The target was the signal recognition particle 19 kDa protein from a Candidatus Bathyarchaeota archaeon.

Target sequence: MKLKNRVIVWLVYLDSKRSRRSGRRLPRDIAVDNPKLEELIEAAKKLNLNPEAYPNKAYPRSWWDETGYIIVDKKWPKQELLKKLAEEIAKIRIDKSKMISR

Starting nanobody, numbered sequentially along the chain: EVQLVESGGGLVQPGGSLRLSCAASGRTFSTFNTGWYRQAPGKGRELVAGITNDGGDTGYADSVKGRFTISRDNAKNTLYLQMNSLRPEDTAVYYCAFVEFNDGDYNPSKKMYWGQGTLVTVSS

Predicted structure:
Amino acid sequence: MKLKNRVIVWLVYLDSKRSRRSGRRLPRDIAVDNPKLEELIEAAKKLNLNPEAYPNKAYPRSWWDETGYIIVDKKWPKQELLKKLAEEIAKIRIDKSKMISR
Amino acid sequence: EVQLVESGGGLVQPGGSLRLSCAASGRTFSTFNTGWYRQAPGKGRELVAGITNDGGDTGYADSVKGRFTISRDNAKNTLYLQMNSLRPEDTAVYYCAFVEFNDGDYNPSKKMYWGQGTLVTVSS
């Protein structure tokens, strides 16, 4: 069944600690260190991508880990979408760091 | 359509070793991701170890890391679990599991196939 104008984003796509064989889809210097599904959901909301979360799903190459995925609007080509999500997670982490230091 | 038969269970003293095997038939073994689960009396079934269809990636529960080794021989259609330094808390029925995924980018789901299980008892 095809997704109409929606795309699946596995959390592992953004994980700098994974090899490309294990699911990473971004260069390591752009990817996120130890990303959390909650951060990915928040990033997608801030980008107005209408996220739908599936936390109990496993990526096939690491089927023993249930890291999860989201389904989002495909507003950009998939590679640019992934980059924007990773950058937004970095911004969220910076903002949370400023809140803690107050 | 896929048939899974575990063997190699038994009674062993703490500190001992066992090697479990899971023989597969009915479908092409090399297409499945596979793994081992266990279920202790009164507890839920838990992951022990997983391995990809080509053997290229493995994962282990923290409780067994360094003691257990998962492997597979696709030419023999067999999945293995080498269990060393066994402890009483390793006592359980051990199940092999085969894992099948639908298309990767479309609402993927995992379909599990289970064997009948083999009992491992670790007792002095």

All structures and outcomes described here were computed, and none was measured in an experiment.

The first candidate, with N33H in CDR1 and K110R in CDR3, was predicted to boost binding over the starting nanobody. His33 gave up the hydrogen bond from Asn33 to the backbone of target Pro60 but still lay against Pro60 and Trp63. Arg110 kept the lysine's salt bridge to target Glu66 and its hydrogen bond to the Trp63 backbone, and also reached Ala58. Neither edit could be credited alone, and both were carried forward in the template, the design on which further edits were made.

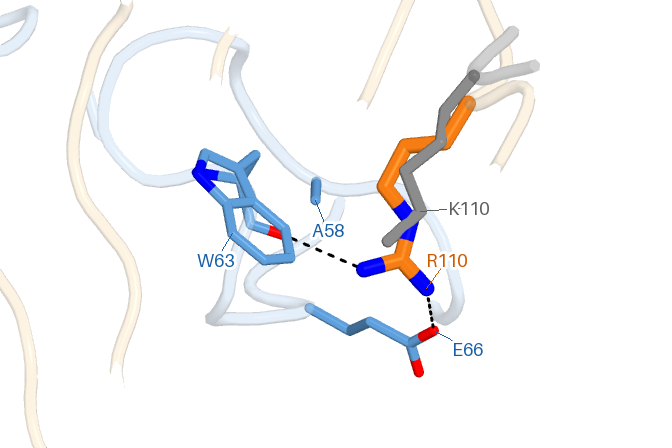
K110R beside target Ala58, Trp63 and Glu66, with the old side chain in gray, the new one in orange and target residues in blue. Dashes in these pictures mark polar contacts in a single prediction; the description keeps to bonds found in a majority of the models.

With Y106D and R110E, both in CDR3, the modelled interaction got weaker. Tyr106 had rested on the target's first three residues, whereas Asp106 only grazed Leu3 and Ile8. Glu110 held no stable contact, plausibly because it put a negative charge where arginine had paired with target Glu66. The template was kept.

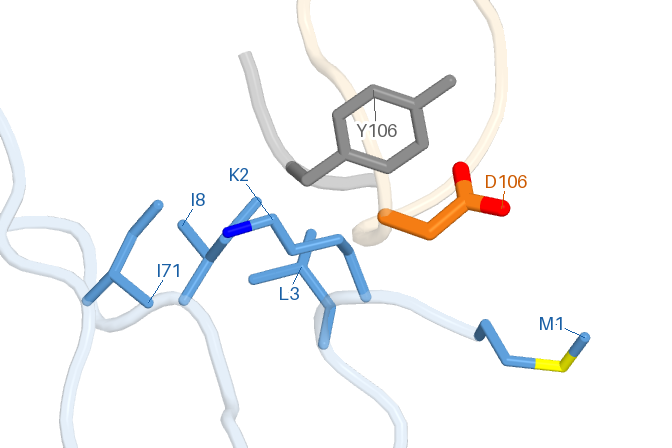
Y106D with target Met1, Lys2, Leu3, Ile8 and Ile71.

A candidate combining T34D, T52G in CDR2 and R110N scored far below the template. It could not be placed reliably on the target, so its contacts were unknown. Glycine removed the Thr52 side chain, which had hydrogen-bonded to target Arg61 and lain against Trp64, while asparagine lacked the charge to pair with Glu66. Thr34 had been only marginally in contact with target Trp63.

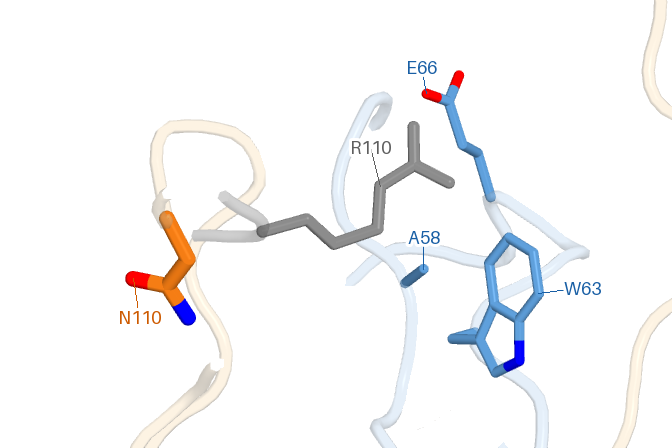
R110N laid onto the template's pose, near target Ala58, Trp63 and Glu66.

T34V, P108N and R110F together were predicted to diminish binding. Val34 remained peripheral. Pro108, in CDR3, had nestled against target Ile8, Trp10 and Tyr69; of these, Asn108 kept only Trp10, although it hydrogen-bonded to the Ala58 backbone. Phe110 replaced none of the arginine's contacts, and the binder's Ile51 and Asn107 also lost hydrogen bonds, suggesting a broadly loosened interface.

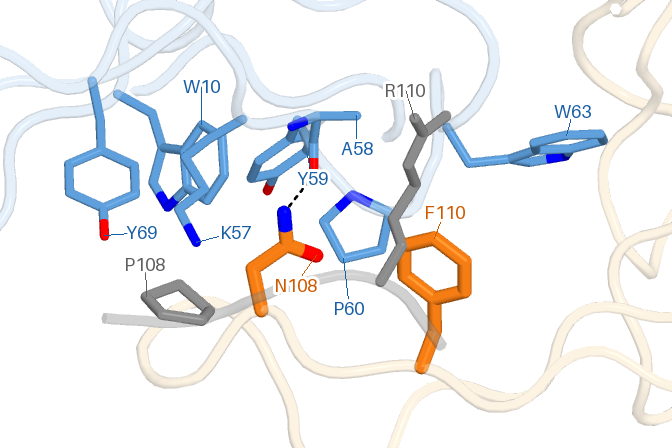
P108N and R110F with target Trp10, Lys57, Ala58, Trp63 and Tyr69.

The candidate bearing D54L and G59N in CDR2, along with R110F, was expected to be a much weaker binder. No dependable pose emerged. Asp54 had formed salt bridges with target Arg21 and Arg61, so two edits removed charge pairs at once, while the third added a side chain beside target Trp64.

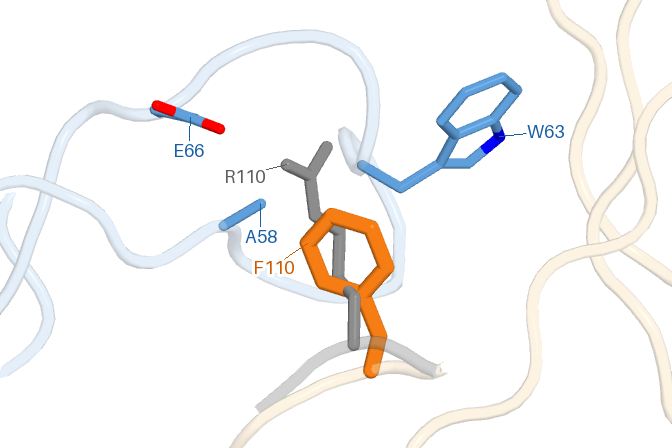
R110F with target Ala58, Trp63 and Glu66.

T34L, G50F and I51V were predicted to destabilize the complex severely, and the binding geometry was again uncertain. Gly50 had sat at the edge of target Trp63 and Trp64, where a phenyl ring may not have fitted. Ile51 had bonded to Trp63 through its backbone, which valine could in principle also do. The template stayed unchanged.

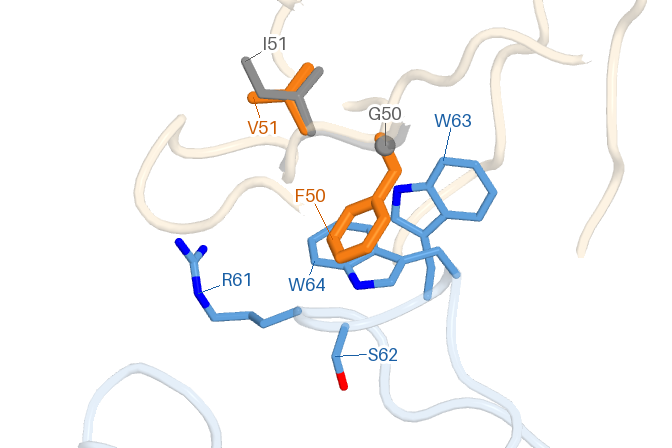
G50F and I51V superimposed on the template's pose, beside target Arg61, Ser62, Trp63 and Trp64.

Three CDR3 edits, F101Y, D105E and Y106L, made the modelled interaction stronger. Tyr101 preserved the ring's contact with target Pro60 and Trp63 and added a hydrogen bond to the Ala58 backbone, presumably through its hydroxyl. Leu106 shifted from the target's N-terminal tip to a largely hydrophobic patch of Leu3, Arg6, Val7, Ile8 and Ile71. Glu105, like the aspartate, hardly met target Ile8. Although the binder's Asn107 and Pro108 lost hydrogen bonds, this candidate became the template.

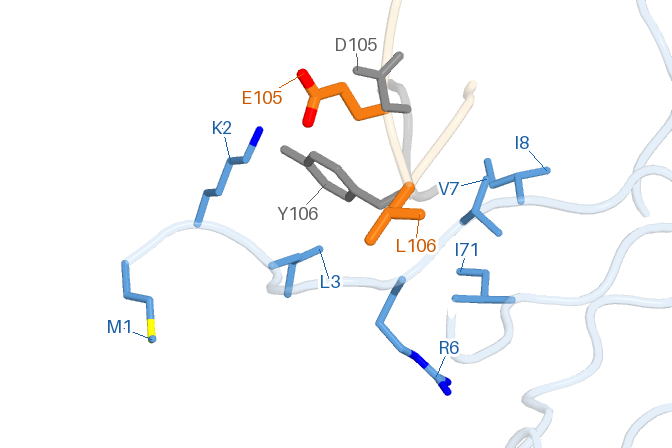
Y106L and D105E with target Met1, Lys2, Leu3, Arg6, Val7, Ile8 and Ile71.

Pairing G59W with the reversion Y101F gave a candidate that scored below the new template. Trp59 gained contact with target Trp64, but Phe101 could not hydrogen-bond to Ala58, and the backbones of the binder's Thr34 and Ile51 lost their bonds to Trp63. The added aromatic surface apparently did not make up for these polar contacts.

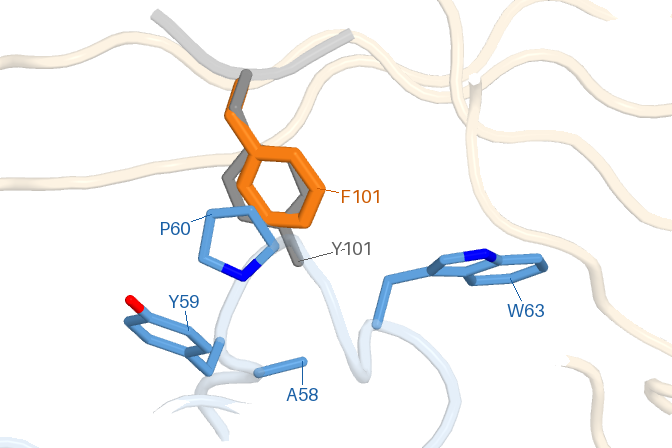
Y101F with target Ala58, Tyr59, Pro60 and Trp63.

E105D and P108G were predicted to stabilize the complex, and both entered the template. The contacts did not readily explain this: Asp105 had no lasting partner, Gly108 only skimmed target Trp10, Lys57 and Tyr69, and Leu106 drew away from Arg6 and Val7. The backbone of the binder's Asn107 did gain a hydrogen bond to Tyr69, perhaps because glycine let the loop settle differently.

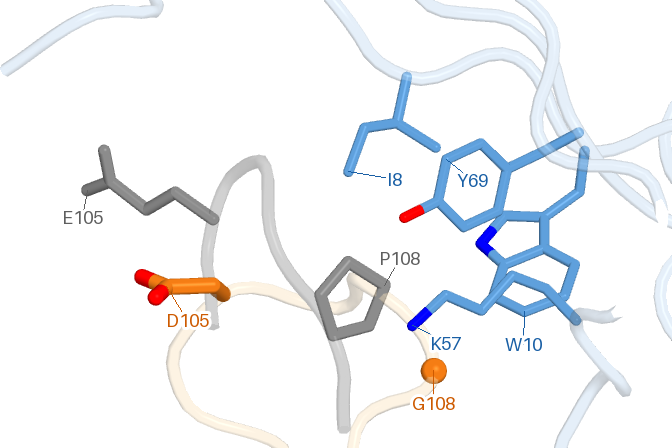
P108G and E105D with target Ile8, Trp10, Lys57 and Tyr69.

The CDR2 edits T52P and D57L yielded what was expected to be a weaker binder. Both new residues still lay against target Trp64, but Pro52 lacked the threonine's hydrogen bond to Arg61, and Leu57 lost the aspartate's salt bridge to Arg61 and hydrogen bond to Ser22. Nonpolar contact alone seemed insufficient here, and the template was retained.

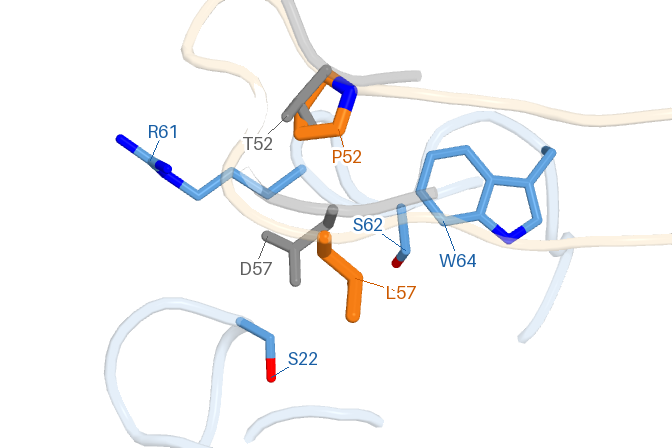
D57L and T52P with target Ser22, Arg61, Ser62 and Trp64.

D54S, Y101G and R110S were predicted to diminish binding sharply, leaving no trustworthy pose. All three shortened an interface side chain. They removed the charge facing target Arg21 and Arg61, the ring covering Pro60 and Trp63, and the arginine that bonded to the Trp63 backbone, so the loss could not be assigned to one site.

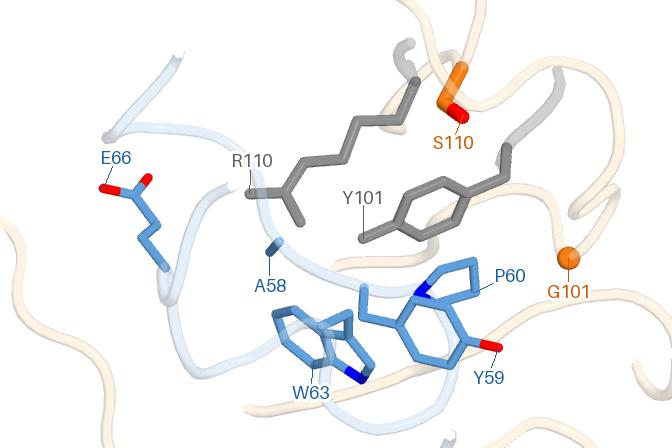
Y101G and R110S overlaid on the template's pose, with target Ala58, Pro60, Trp63 and Glu66.

With H33N, D57S and Y101F, the modelled interaction became much weaker. Asn33 regained its hydrogen bond to the target's Pro60 backbone, and the binder's Gly108 and Ser109 formed new ones. However, Ser57 kept the bond to target Ser22 without the Arg61 salt bridge, Phe101 lost the bond to Ala58, and Thr52 and Thr34 lost theirs to Arg61 and Trp63. The position of the hydrogen bonds seemed to matter more than simply adding new ones.

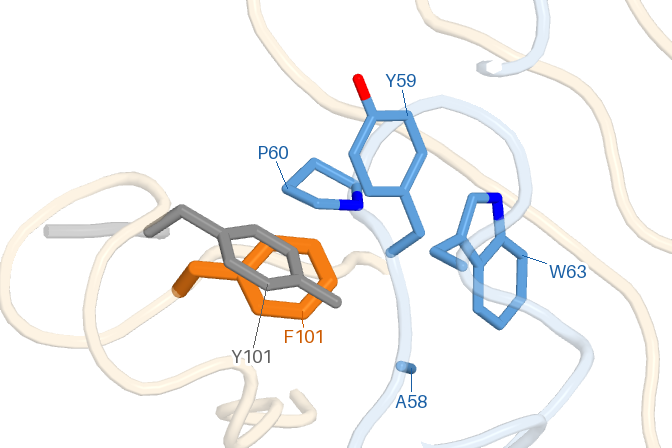
Y101F beside target Ala58, Tyr59, Pro60 and Trp63.

A candidate carrying T52Y and G59F scored far below the template. Its placement was unresolved, so crowding could only be inferred. Both edits put large rings where small CDR2 residues had bordered target Trp64, and one displaced the threonine hydroxyl that had served Arg61.

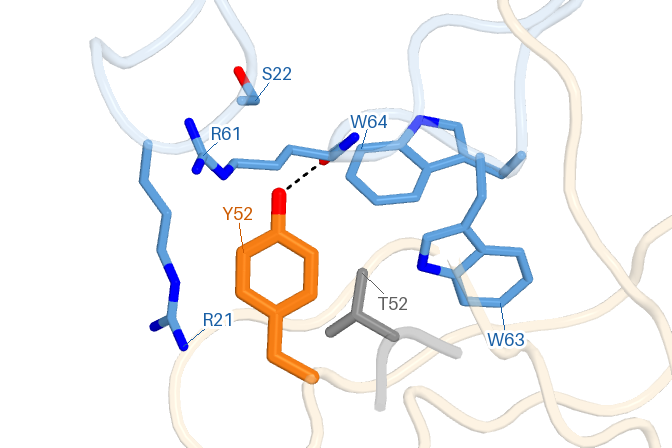
T52Y with target Arg21, Ser22, Arg61, Trp63 and Trp64.

L106F with R110M was predicted to destabilize the complex markedly. Phe106 made firmer contact with target Ile8 than Leu106, which in this template only brushed Ile8 and Trp10. Met110, however, could not reproduce the arginine's hydrogen bond to the Trp63 backbone, and the binder's Thr34 also lost its bond to Trp63. Weaker anchoring of that tryptophan was a plausible cause.

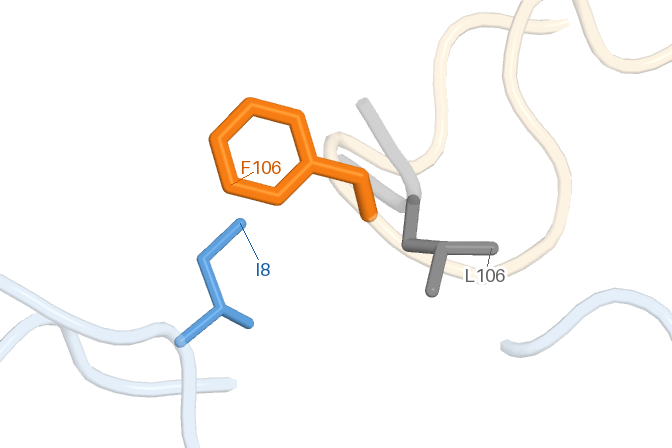
L106F beside target Ile8.

Restoring two starting residues through L106Y and G108P produced a candidate expected to be a far weaker binder. Tyr106 rested on target Leu3 and Pro108 on Trp10 and Tyr69, yet the backbone bond from Asn107 to Tyr69 disappeared. That bond had arrived with Gly108, consistent with loop conformation mattering more here than the extent of side-chain contact.

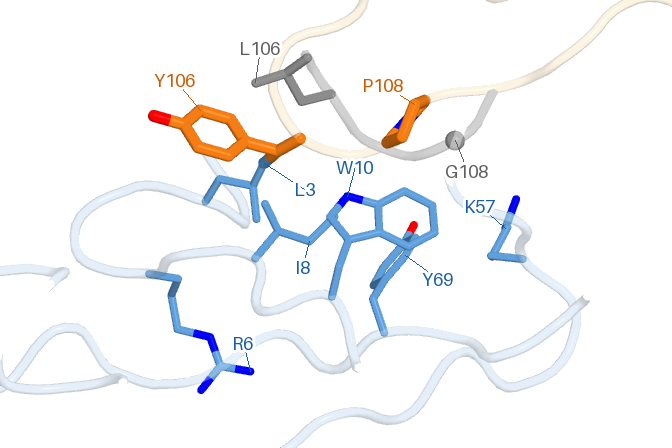
G108P and L106Y with target Leu3, Arg6, Ile8, Trp10, Lys57 and Tyr69.

The modelled interaction got much weaker with G50N, D54M and N107Y, and no pose could be assigned with confidence. Methionine could not replace the salt bridges from Asp54 to target Arg21 and Arg61. The other edits added bulk beside the target's two adjacent tryptophans and near Tyr69, and any of the three could have been responsible.

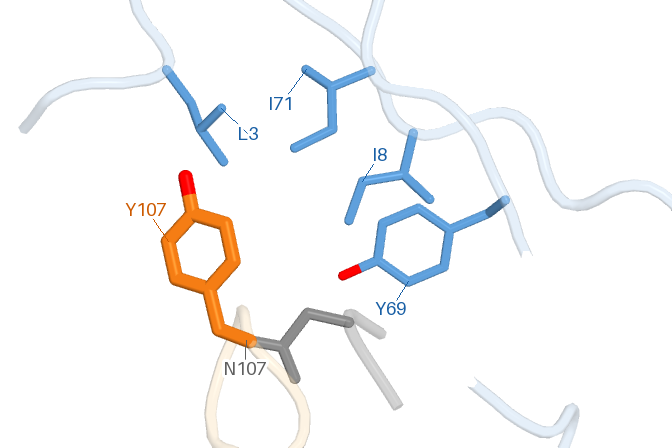
N107Y placed on the template's pose, with target Leu3, Ile8, Tyr69 and Ile71.

T52P combined with Y101F was predicted to diminish binding greatly. Each residue kept its nonpolar contacts but lost a hydrogen bond, to target Arg61 and Ala58 respectively. The binder's Asp57, although unedited, left Arg61 and Trp64 and bonded to Ser19 instead. New bonds from Gly108 and Ser109 apparently did not compensate.

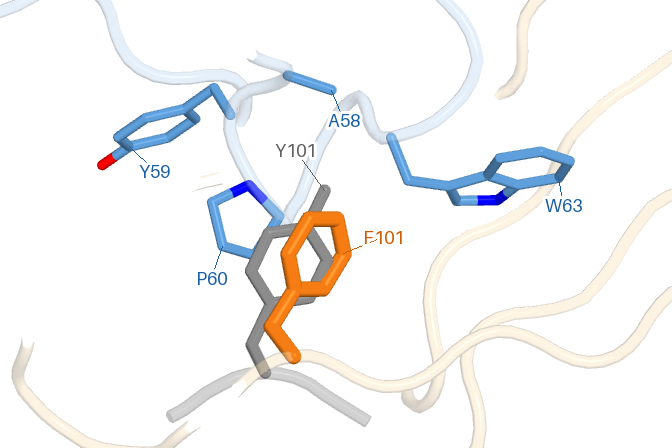
Y101F near target Ala58, Tyr59, Pro60 and Trp63.

T34I and N107G gave a candidate that scored well below the template, by a large margin. Ile34 lost the backbone hydrogen bond to target Trp63, and Gly107 lost the one to Tyr69, retaining only glancing contacts. Because both bonds had involved the binder's main chain, the side chains may have acted by holding it in position.

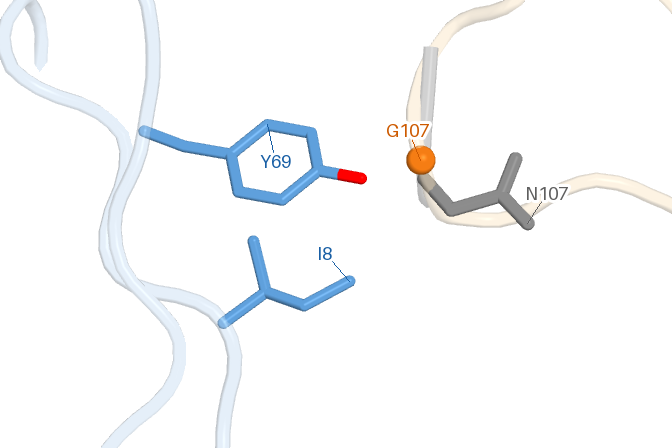
N107G with target Ile8 and Tyr69.

The best design overall was the template established by E105D and P108G. It differed from the start by N33H, F101Y, Y106L, P108G and K110R, had a confidently modelled interface, and was expected to be a much stronger binder.

Final sequence: EVQLVESGGGLVQPGGSLRLSCAASGRTFSTFHTGWYRQAPGKGRELVAGITNDGGDTGYADSVKGRFTISRDNAKNTLYLQMNSLRPEDTAVYYCAFVEYNDGDLNGSRKMYWGQGTLVTVSS

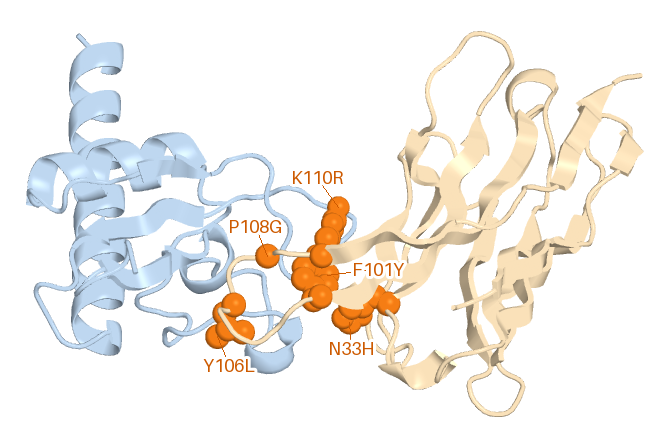
The final complex, with the target in pale blue, the binder in pale orange and side chains that differ from the start as orange spheres.

Overall, the predictions favored a binder that enclosed the target loop from Ala58 to Trp64. Target Trp63 was central, surrounded by His33, Val99, Tyr101 and the framework residues Tyr37 and Leu47, and hydrogen-bonded by Arg110 and the backbones of Thr34 and Ile51. Target Arg21 and Arg61 were best met by acidic residues at binder positions 54 and 57, with a small hydroxyl-bearing residue at 52. In CDR3, the preferred combination was tyrosine at 101 to reach the Ala58 backbone, leucine at 106, asparagine at 107 beside a flexible glycine at 108, and arginine at 110, even though its salt bridge to Glu66 did not persist in the final model.

The predictions disfavored candidates that neutralized the CDR2 aspartates, enlarged Gly50 or Gly59, replaced Thr34 or Thr52, removed the Tyr101 hydroxyl, or put an uncharged or acidic residue at 110. Since every candidate carried several edits, these preferences were inferred from combinations rather than established one residue at a time.